# Swapping Side Chains at a Helical Surface: A Nanobody against a DUF3077 Domain-Containing Protein

The target is a DUF3077 domain-containing protein from Pseudomonas, and the binder is a nanobody. Residues are numbered sequentially along each chain as shown.

Target sequence: MDDQASTVADTLELLHLKQVAIRAALEELSLWVSHRGSVHIHENVMAALAILDIHAEAISSGLERLRA

Starting nanobody sequence: QVQLVESGGGLVQAGGSLRLSCAASGYTSNIVLYGWFRQAPGKEREGVAAMEVADGLTLYADSVKGRFTISRDKGKNTVYLQMDSLKPEDTATYYCAARALEPDGGFEFHWGQGTQVTVSS

The two are predicted to dock like this:
Amino acid sequence: MDDQASTVADTLELLHLKQVAIRAALEELSLWVSHRGSVHIHENVMAALAILDIHAEAISSGLERLRA
Amino acid sequence: QVQLVESGGGLVQAGGSLRLSCAASGYTSNIVLYGWFRQAPGKEREGVAAMEVADGLTLYADSVKGRFTISRDKGKNTVYLQMDSLKPEDTATYYCAARALEPDGGFEFHWGQGTQVTVSS
């Protein structure tokens, strides 16, 4: 049971890190789009990423509790 | 097609409370999320609270969790942000936002004009 819990925590951490990397890539692409004149698309993406950031805070806090 | 109008901002002392309102009018049937964002001078706009329309799931930034509550009155088509135990760092312009699903699978955010909240120490 403790080995399963540790495996779950490790797996969730990898998923969180993957989400963080995808978020960074989306922001870079969104900035590139903005520099090409599509400022409206950029603003929509950044608003969506701001909501994702709230989810990421909750995930990070949960991972800390699982590891504590 | 949706219009959002915030109200309820103002000056309040630290420890006080305010309730912000966001009246939605126009076409709202494709709205999937309502949210509150804030922006302090010199800072990027940040998400504060959100509510998914379909299941009522609410989300809060860590900095406001336990102090702020997002709620919605479907009959009045109004979204609220109850802000308790206010701190000077909560000082910002607060914006109501709605995310609409478009027929082509994309999405669009609609914004209110913003309402100022100032918390004095």

The structures here are computed, and so are the verdicts: each design is judged by how its interface is predicted to perform, not by a measured affinity.

## L59E + F107V

This round joins L59E, in CDR2, to F107V, in CDR3. The result is a far poorer predicted binder than the starting design, which remains the best design so far. In that design the binder's L59 rests against the target's H55, while F107 sits against N44 and A48. After the swaps the model gives no dependable placement for either new side chain, so the replacement contacts cannot be read. Glutamate puts a negative charge where an oily side chain had been, which probably hurts, but the pairing leaves the share of each swap unknown.

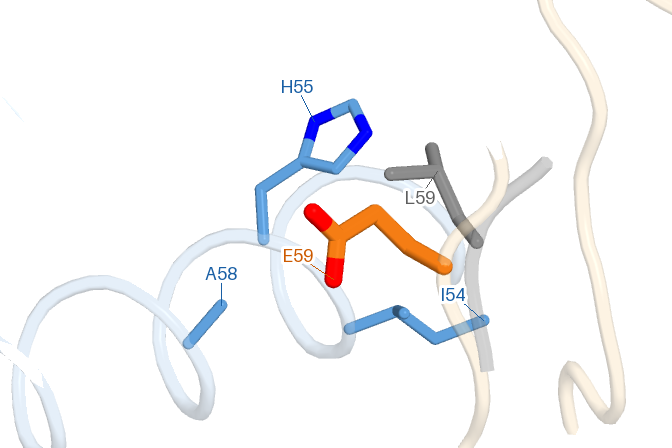
Close-up of L59E near target residues I54, H55 and A58, with the old side chain in gray, the new one in orange and the target's residues in blue. Here and below, any dashes link polar atoms that lie close in one sampled model; only those that persist from model to model count as bonds in the text.

## L59F + F109Y

The swaps are L59F in CDR2 and F109Y in CDR3. Predicted binding is weaker, and neither swap is kept. The binder's F109 does two jobs in the best design so far: its backbone hydrogen-bonds to the target's N44, and its ring lies against A47 and A48. L59 touches H55. The model cannot place F59 or Y109 with confidence. Tyrosine keeps the aromatic ring but adds a polar hydroxyl, which may sit poorly beside two alanines; phenylalanine at 59 is also bulkier than leucine, and the two effects cannot be separated here.

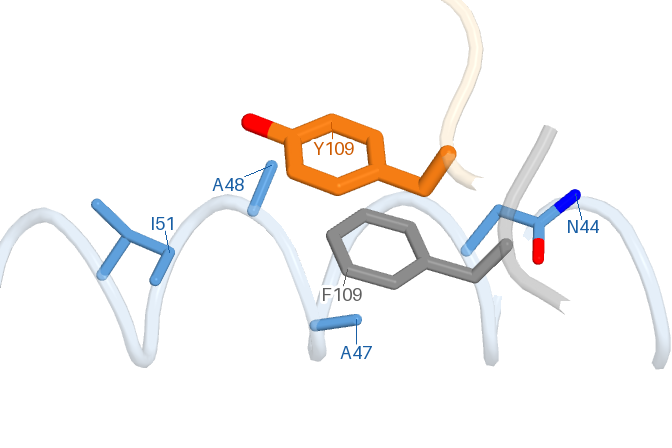
Close-up of F109Y with target residues N44, A47, A48 and I51.

## S29D + F107Y

Here S29D, in CDR1, accompanies F107Y, in CDR3. This is a poorer predicted binder, so the starting sequence still stands. S29 has no steady contact with the target to lose, whereas F107 rests on the target's N44 and A48. Neither D29 nor Y107 receives a trustworthy position in the new model. The contacts therefore do not explain the result, and nothing in this round shows whether the new charge at 29 or the new hydroxyl at 107 matters more.

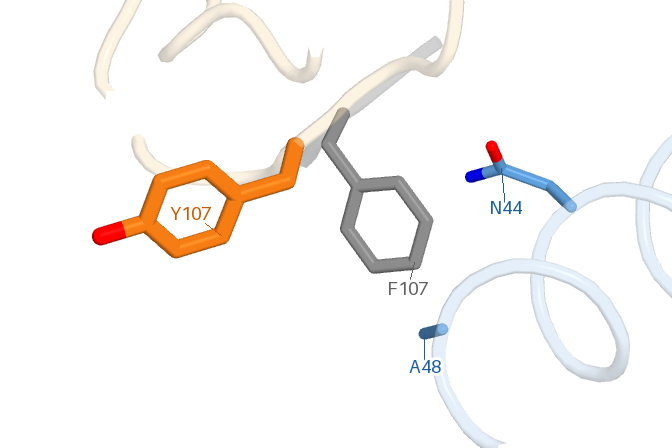
Close-up of F107Y with target residues N44 and A48.

## L57F + G106W

One swap falls in CDR2, L57F, and the other in CDR3, G106W. Together they make a better predicted binder, and both are carried forward into the best design so far. Position 57 has no steady target contact before or after. At 106, glycine has no side chain to offer, while tryptophan makes a light contact with the target's N44. Next to it, the backbone of F107 gains a hydrogen bond to that same N44. These small gains around N44 may account for the improvement, though L57F cannot be ruled out as a contributor.

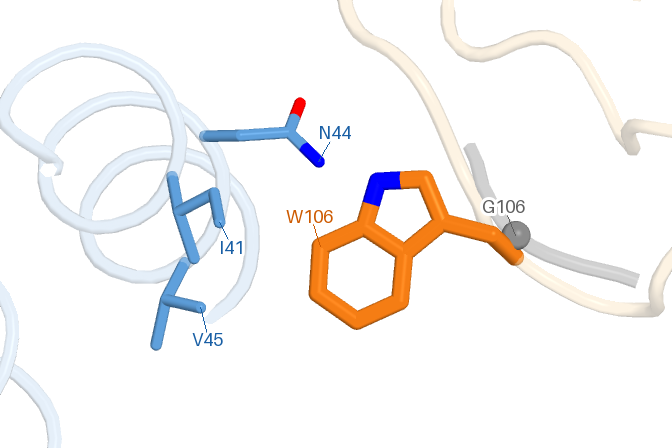
Close-up of G106W with target residues I41, N44 and V45.

## L59E + F109Y

Two swaps seen earlier with other partners, L59E and F109Y, now appear together. The outcome is a far poorer predicted binder, and both are dropped. In the best design so far, L59 lies against the target's I54 and H55. F109 covers A47, A48 and I51 while its backbone hydrogen-bonds to N44. The model finds no reliable arrangement for E59 or Y109. Both swaps add polarity to side chains that face largely oily residues, which is a likely reason for the loss, although its division between them stays open.

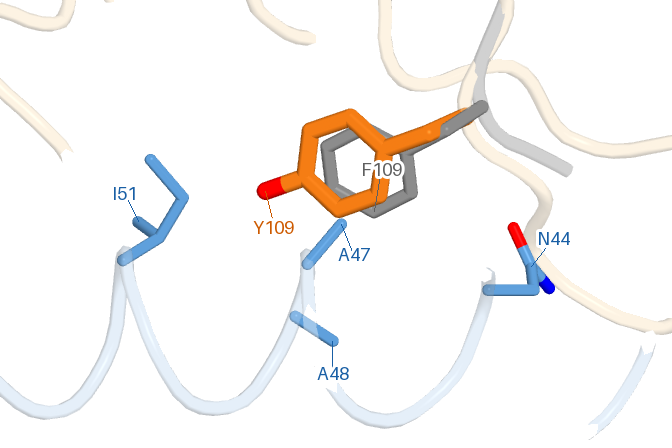
Close-up of F109Y, laid onto the earlier design's pose, with target residues N44, A47, A48 and I51.

## L33Q + A50P

L33Q changes CDR1 and A50P changes CDR2. Predicted binding is far stronger, and both swaps join the best design so far. They pull in different directions at the target's I51: L33 rests against it, but Q33 only grazes it, while A50's slight contact there grows into a fuller one for P50, which also reaches I54. L59 gains contact with A58 as well. Proline offers more oily surface than alanine, and that plausibly suits the two isoleucines. Still, L33Q arrived in the same step, so A50P cannot claim the whole gain.

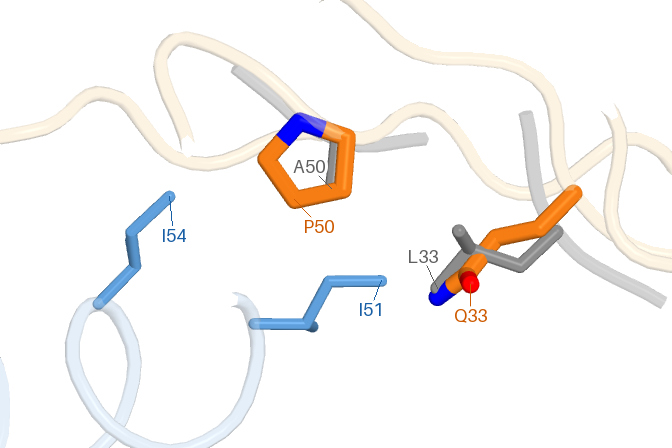
Close-up of A50P and L33Q with target residues I51 and I54.

## P50A + F109Y

This round returns position 50 to alanine with P50A and adds F109Y. It gives a far poorer predicted binder, and the best design so far keeps P50 and F109. This time the model does place the new side chains. A50 loses I54 and retains only a faint touch on I51. Y109 keeps its backbone hydrogen bond to N44 and its contact with A47 and A48, but no longer meets I51. L59 also loses A58. The likely cause is a thinner oily contact around I51 and I54, to which both swaps may contribute.

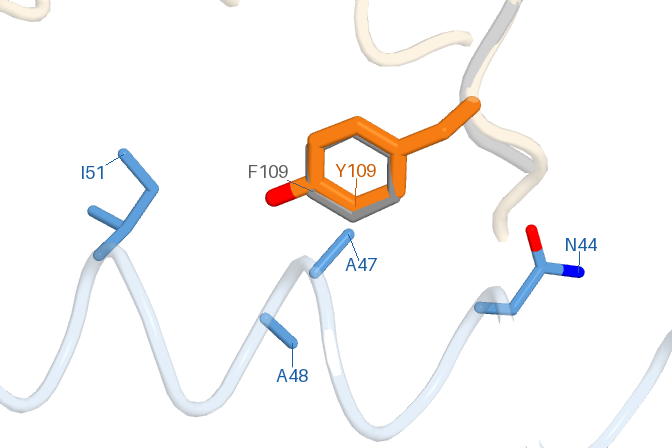
Close-up of F109Y with target residues N44, A47, A48 and I51.

## W106Y + F109R

Both swaps lie in CDR3: W106Y and F109R. The pair is a far poorer predicted binder and is set aside. W106 has only a light contact with the target's N44, so its side chain appears to have little to lose. F109 has much more, with A47, A48 and I51 against its ring and N44 bonded to its backbone. No confident position emerges for Y106 or R109. Placing arginine's positive charge against alanine and isoleucine is a probable source of trouble, but the change at 106 could add to it.

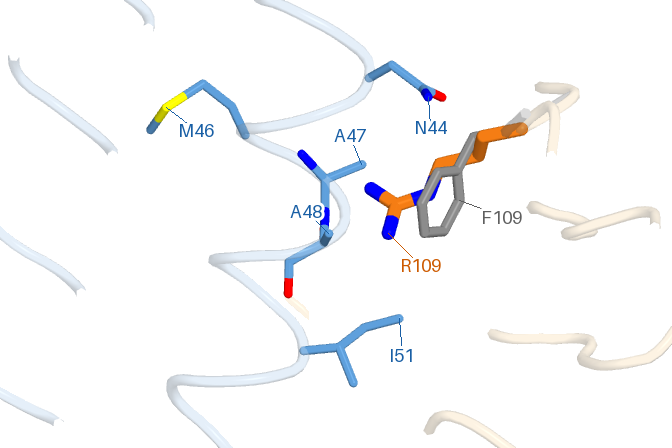
Close-up of F109R, laid onto the earlier design's pose, with target residues N44, M46, A47, A48 and I51.

## P50M + E108T

P50M alters CDR2 and E108T alters CDR3. Predicted binding is far weaker, and the best design so far is unchanged. P50 sits against the target's I51 and I54. E108 both hydrogen-bonds to H40 and lies against it. The model is unsure where M50 and T108 go. Threonine is shorter than glutamate and lacks its negative charge, so it may be a poorer partner for histidine. Methionine is oily, like proline, but flexible, and its part in the loss cannot be told from this pair.

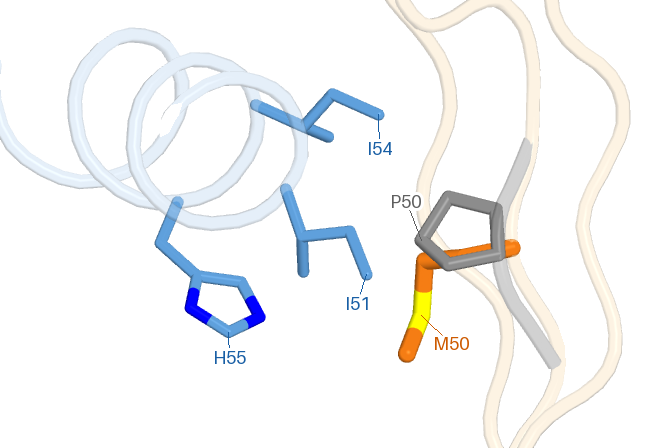
Close-up of P50M with target residues I51, I54 and H55.

## L59F + F109L

The swaps exchange an oily side chain for an aromatic one at 59, L59F, and do the reverse at 109, F109L. This is a far poorer predicted binder, and L59 and F109 both stay. L59 now touches the target's I54, H55 and A58, and F109 spans A47, A48 and I51 with its backbone bonded to N44. Neither replacement settles into a position the model trusts. Leucine is oily but has no aromatic ring, which suggests that oiliness alone may not be enough at 109; the bulkier F59 may share the blame.

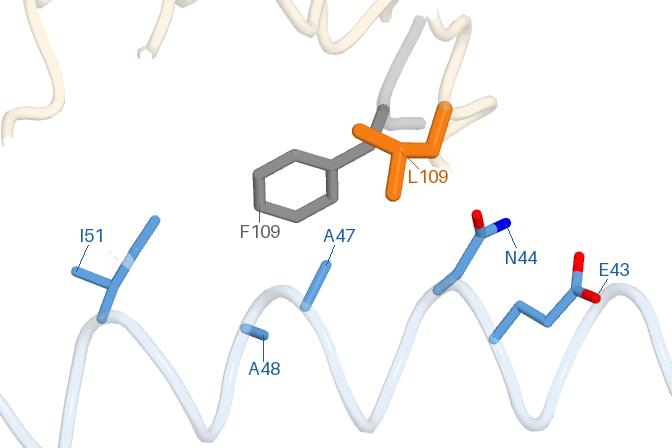
Close-up of F109L with target residues E43, N44, A47, A48 and I51.

## F107Y + F109L

Two CDR3 neighbors change: F107Y and F109L. The variant is a far poorer predicted binder and goes no further. In the best design so far, F107 hydrogen-bonds to N44 through its backbone and rests on A48. F109 makes its own backbone bond to N44 and covers A47, A48 and I51. With both replaced, the model has no firm placement for Y107 or L109. Loss of the aromatic ring at 109 is a reasonable suspect, yet the swap at 107 disturbs the same patch of target.

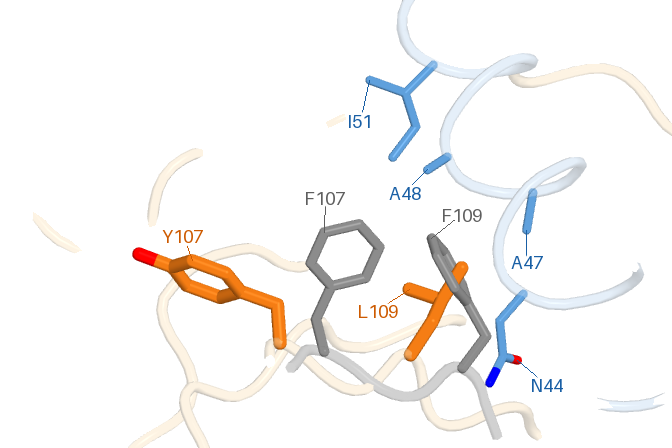
Close-up of F109L and F107Y with target residues N44, A47, A48 and I51.

## F107L + F109K

The same two CDR3 positions now receive F107L and F109K. Predicted binding is again far weaker, so both phenylalanines remain. Before the swaps, the two residues share N44 through backbone hydrogen bonds and meet at A48, with F109 extending to A47 and I51. Afterwards, neither L107 nor K109 can be located with confidence. Lysine brings a positive charge to a mostly oily surface, which probably counts against it. Whether leucine at 107 does any harm of its own is not shown.

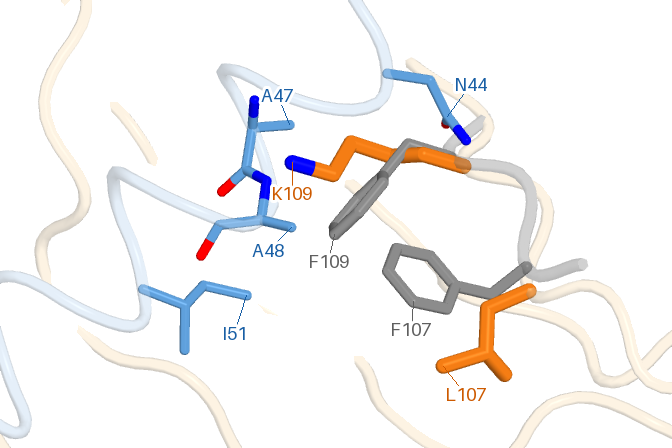
Close-up of F107L and F109K, laid onto the earlier design's pose, with target residues N44, A47, A48 and I51.

## S29D + F107T

S29D returns in CDR1, now with F107T in CDR3. This is a better predicted binder, and D29 and T107 both enter the best design so far. Position 29 still has no steady target contact. At 107, the backbone hydrogen bond to N44 survives, while the phenylalanine's contact with A48 disappears. The contacts do not explain a gain, since one is lost and none is added. What they do suggest is that the backbone bond can persist without a large ring at 107. Credit for the improvement belongs to the pair.

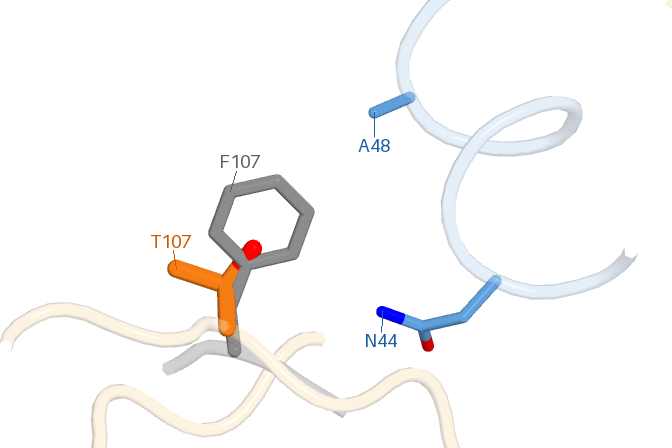
Close-up of F107T with target residues N44 and A48.

## P50A + T107F

P50A and T107F each restore a residue used earlier. The result is a far poorer predicted binder, and neither is kept. F107 retains the backbone bond to N44 and adds contact with N44 and A48; Q33 also moves against I51. Against this, A50 loses I54 and keeps just a trace of I51, and W106 gives up its contact with N44. F107 was present in the previous best design, which trailed by a smaller margin, so the loss of proline's oily contact may weigh more, though D29 also differs between the two.

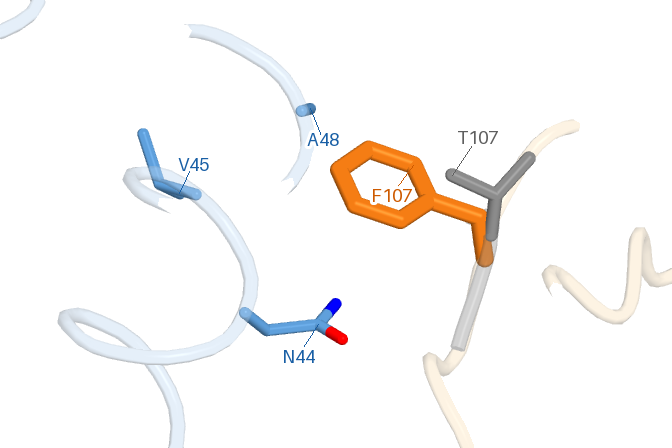
Close-up of T107F with target residues N44, V45 and A48.

## L59V + F109L

L59V trims the CDR2 side chain, and F109L again removes the ring in CDR3. Together they make a far poorer predicted binder, leaving the best design so far as it was. L59 reaches the target's I54, H55 and A58; F109 covers A47, A48 and I51 and bonds to N44 through its backbone. The model cannot settle V59 or L109. Valine is oily but smaller than leucine, so it may cover less of this surface. F109L could equally be responsible.

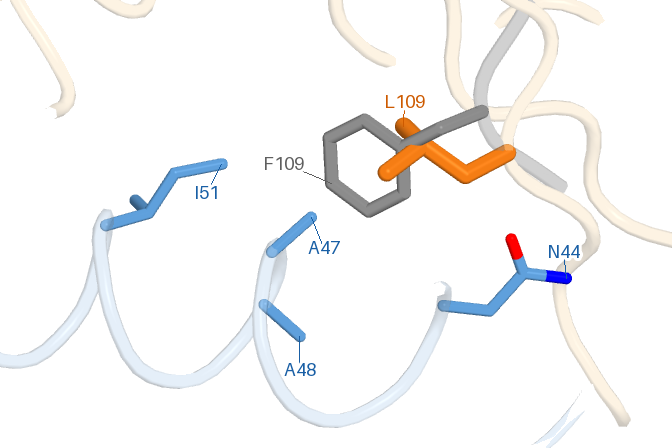
Close-up of F109L with target residues N44, A47, A48 and I51.

## L59I + T107I

Isoleucine enters twice, through L59I in CDR2 and T107I in CDR3. Predicted binding is far weaker, and L59 and T107 are retained. I59 still meets I54 and A58 but loses H55, while I107 keeps the backbone bond to N44. Elsewhere contacts increase: W106 reaches I41, E108 hydrogen-bonds to N44, and F109 touches N44. These gains make the size of the fall hard to explain. Isoleucine matches leucine in size but branches differently, so the lost H55 contact may matter, with T107I as a second possible cause.

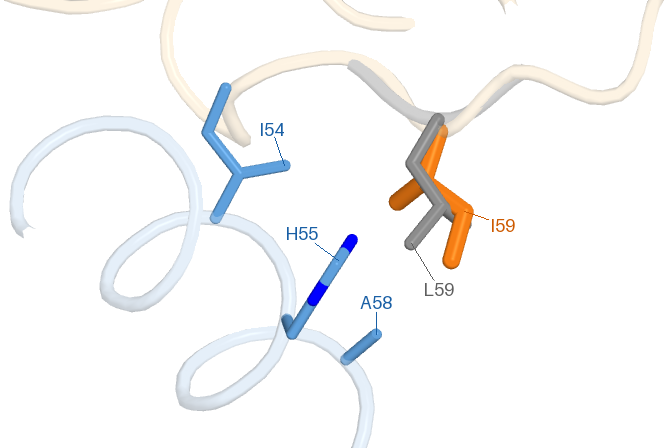
Close-up of L59I with target residues I54, H55 and A58.

## The final design

The overall best is the design reached with S29D + F107T. It also carries L57F, G106W, L33Q and A50P, and it is a far better predicted binder than the starting nanobody.

Final nanobody sequence: QVQLVESGGGLVQAGGSLRLSCAASGYTDNIVQYGWFRQAPGKEREGVAPMEVADGFTLYADSVKGRFTISRDKGKNTVYLQMDSLKPEDTATYYCAARALEPDGWTEFHWGQGTQVTVSS

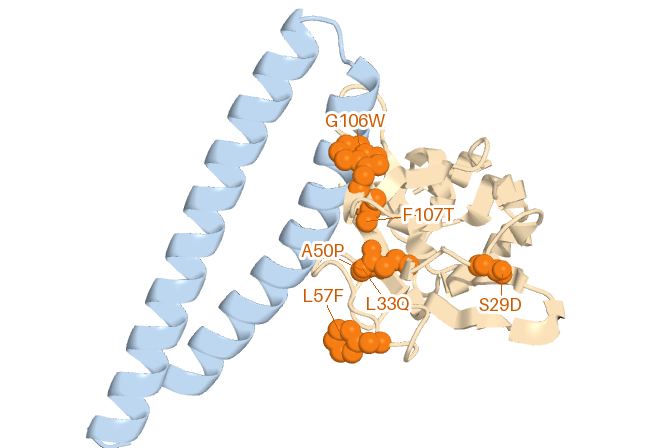
The whole final complex, with the target in pale blue, the binder in pale orange and the side chains that differ from the start shown as orange spheres.

## What this target wants from a binder

The predictions favor an oily contact surface with a few well-placed polar interactions. At 109, they favor phenylalanine, whose ring covers the target's A47, A48 and I51 while its backbone bonds to N44. Tyrosine, leucine, arginine and lysine all appear only in weaker predicted designs. Each came with another swap, so the pattern is consistent but never isolated.

At 59, leucine is favored against I54, H55 and A58. Glutamate, phenylalanine, valine and isoleucine all accompany losses, again always in pairs. Charge is best avoided here, and even other oily side chains look risky. At 50, proline suits I51 and I54 better than alanine or methionine in the designs tried, though it arrived with L33Q.

Position 107 seems to matter chiefly for its backbone bond to N44. Threonine is the favored side chain, while valine, tyrosine, leucine and isoleucine occur only in losing pairs; the contacts do not say why. Tryptophan at 106 adds contact with N44, and glutamate at 108 pairs with H40. Both are worth keeping, on limited evidence.

F37 and W111, in the framework, also rest on A47, with F37 reaching I51. D62 bonds through its backbone to E57, although the two acids place like charges close together. None of these three was varied, so their value is inferred from contacts alone. The broad advice is to keep charge away from the alanine and isoleucine surface, preserve the backbone bonds to N44, and test swaps singly wherever a pair has left the cause uncertain.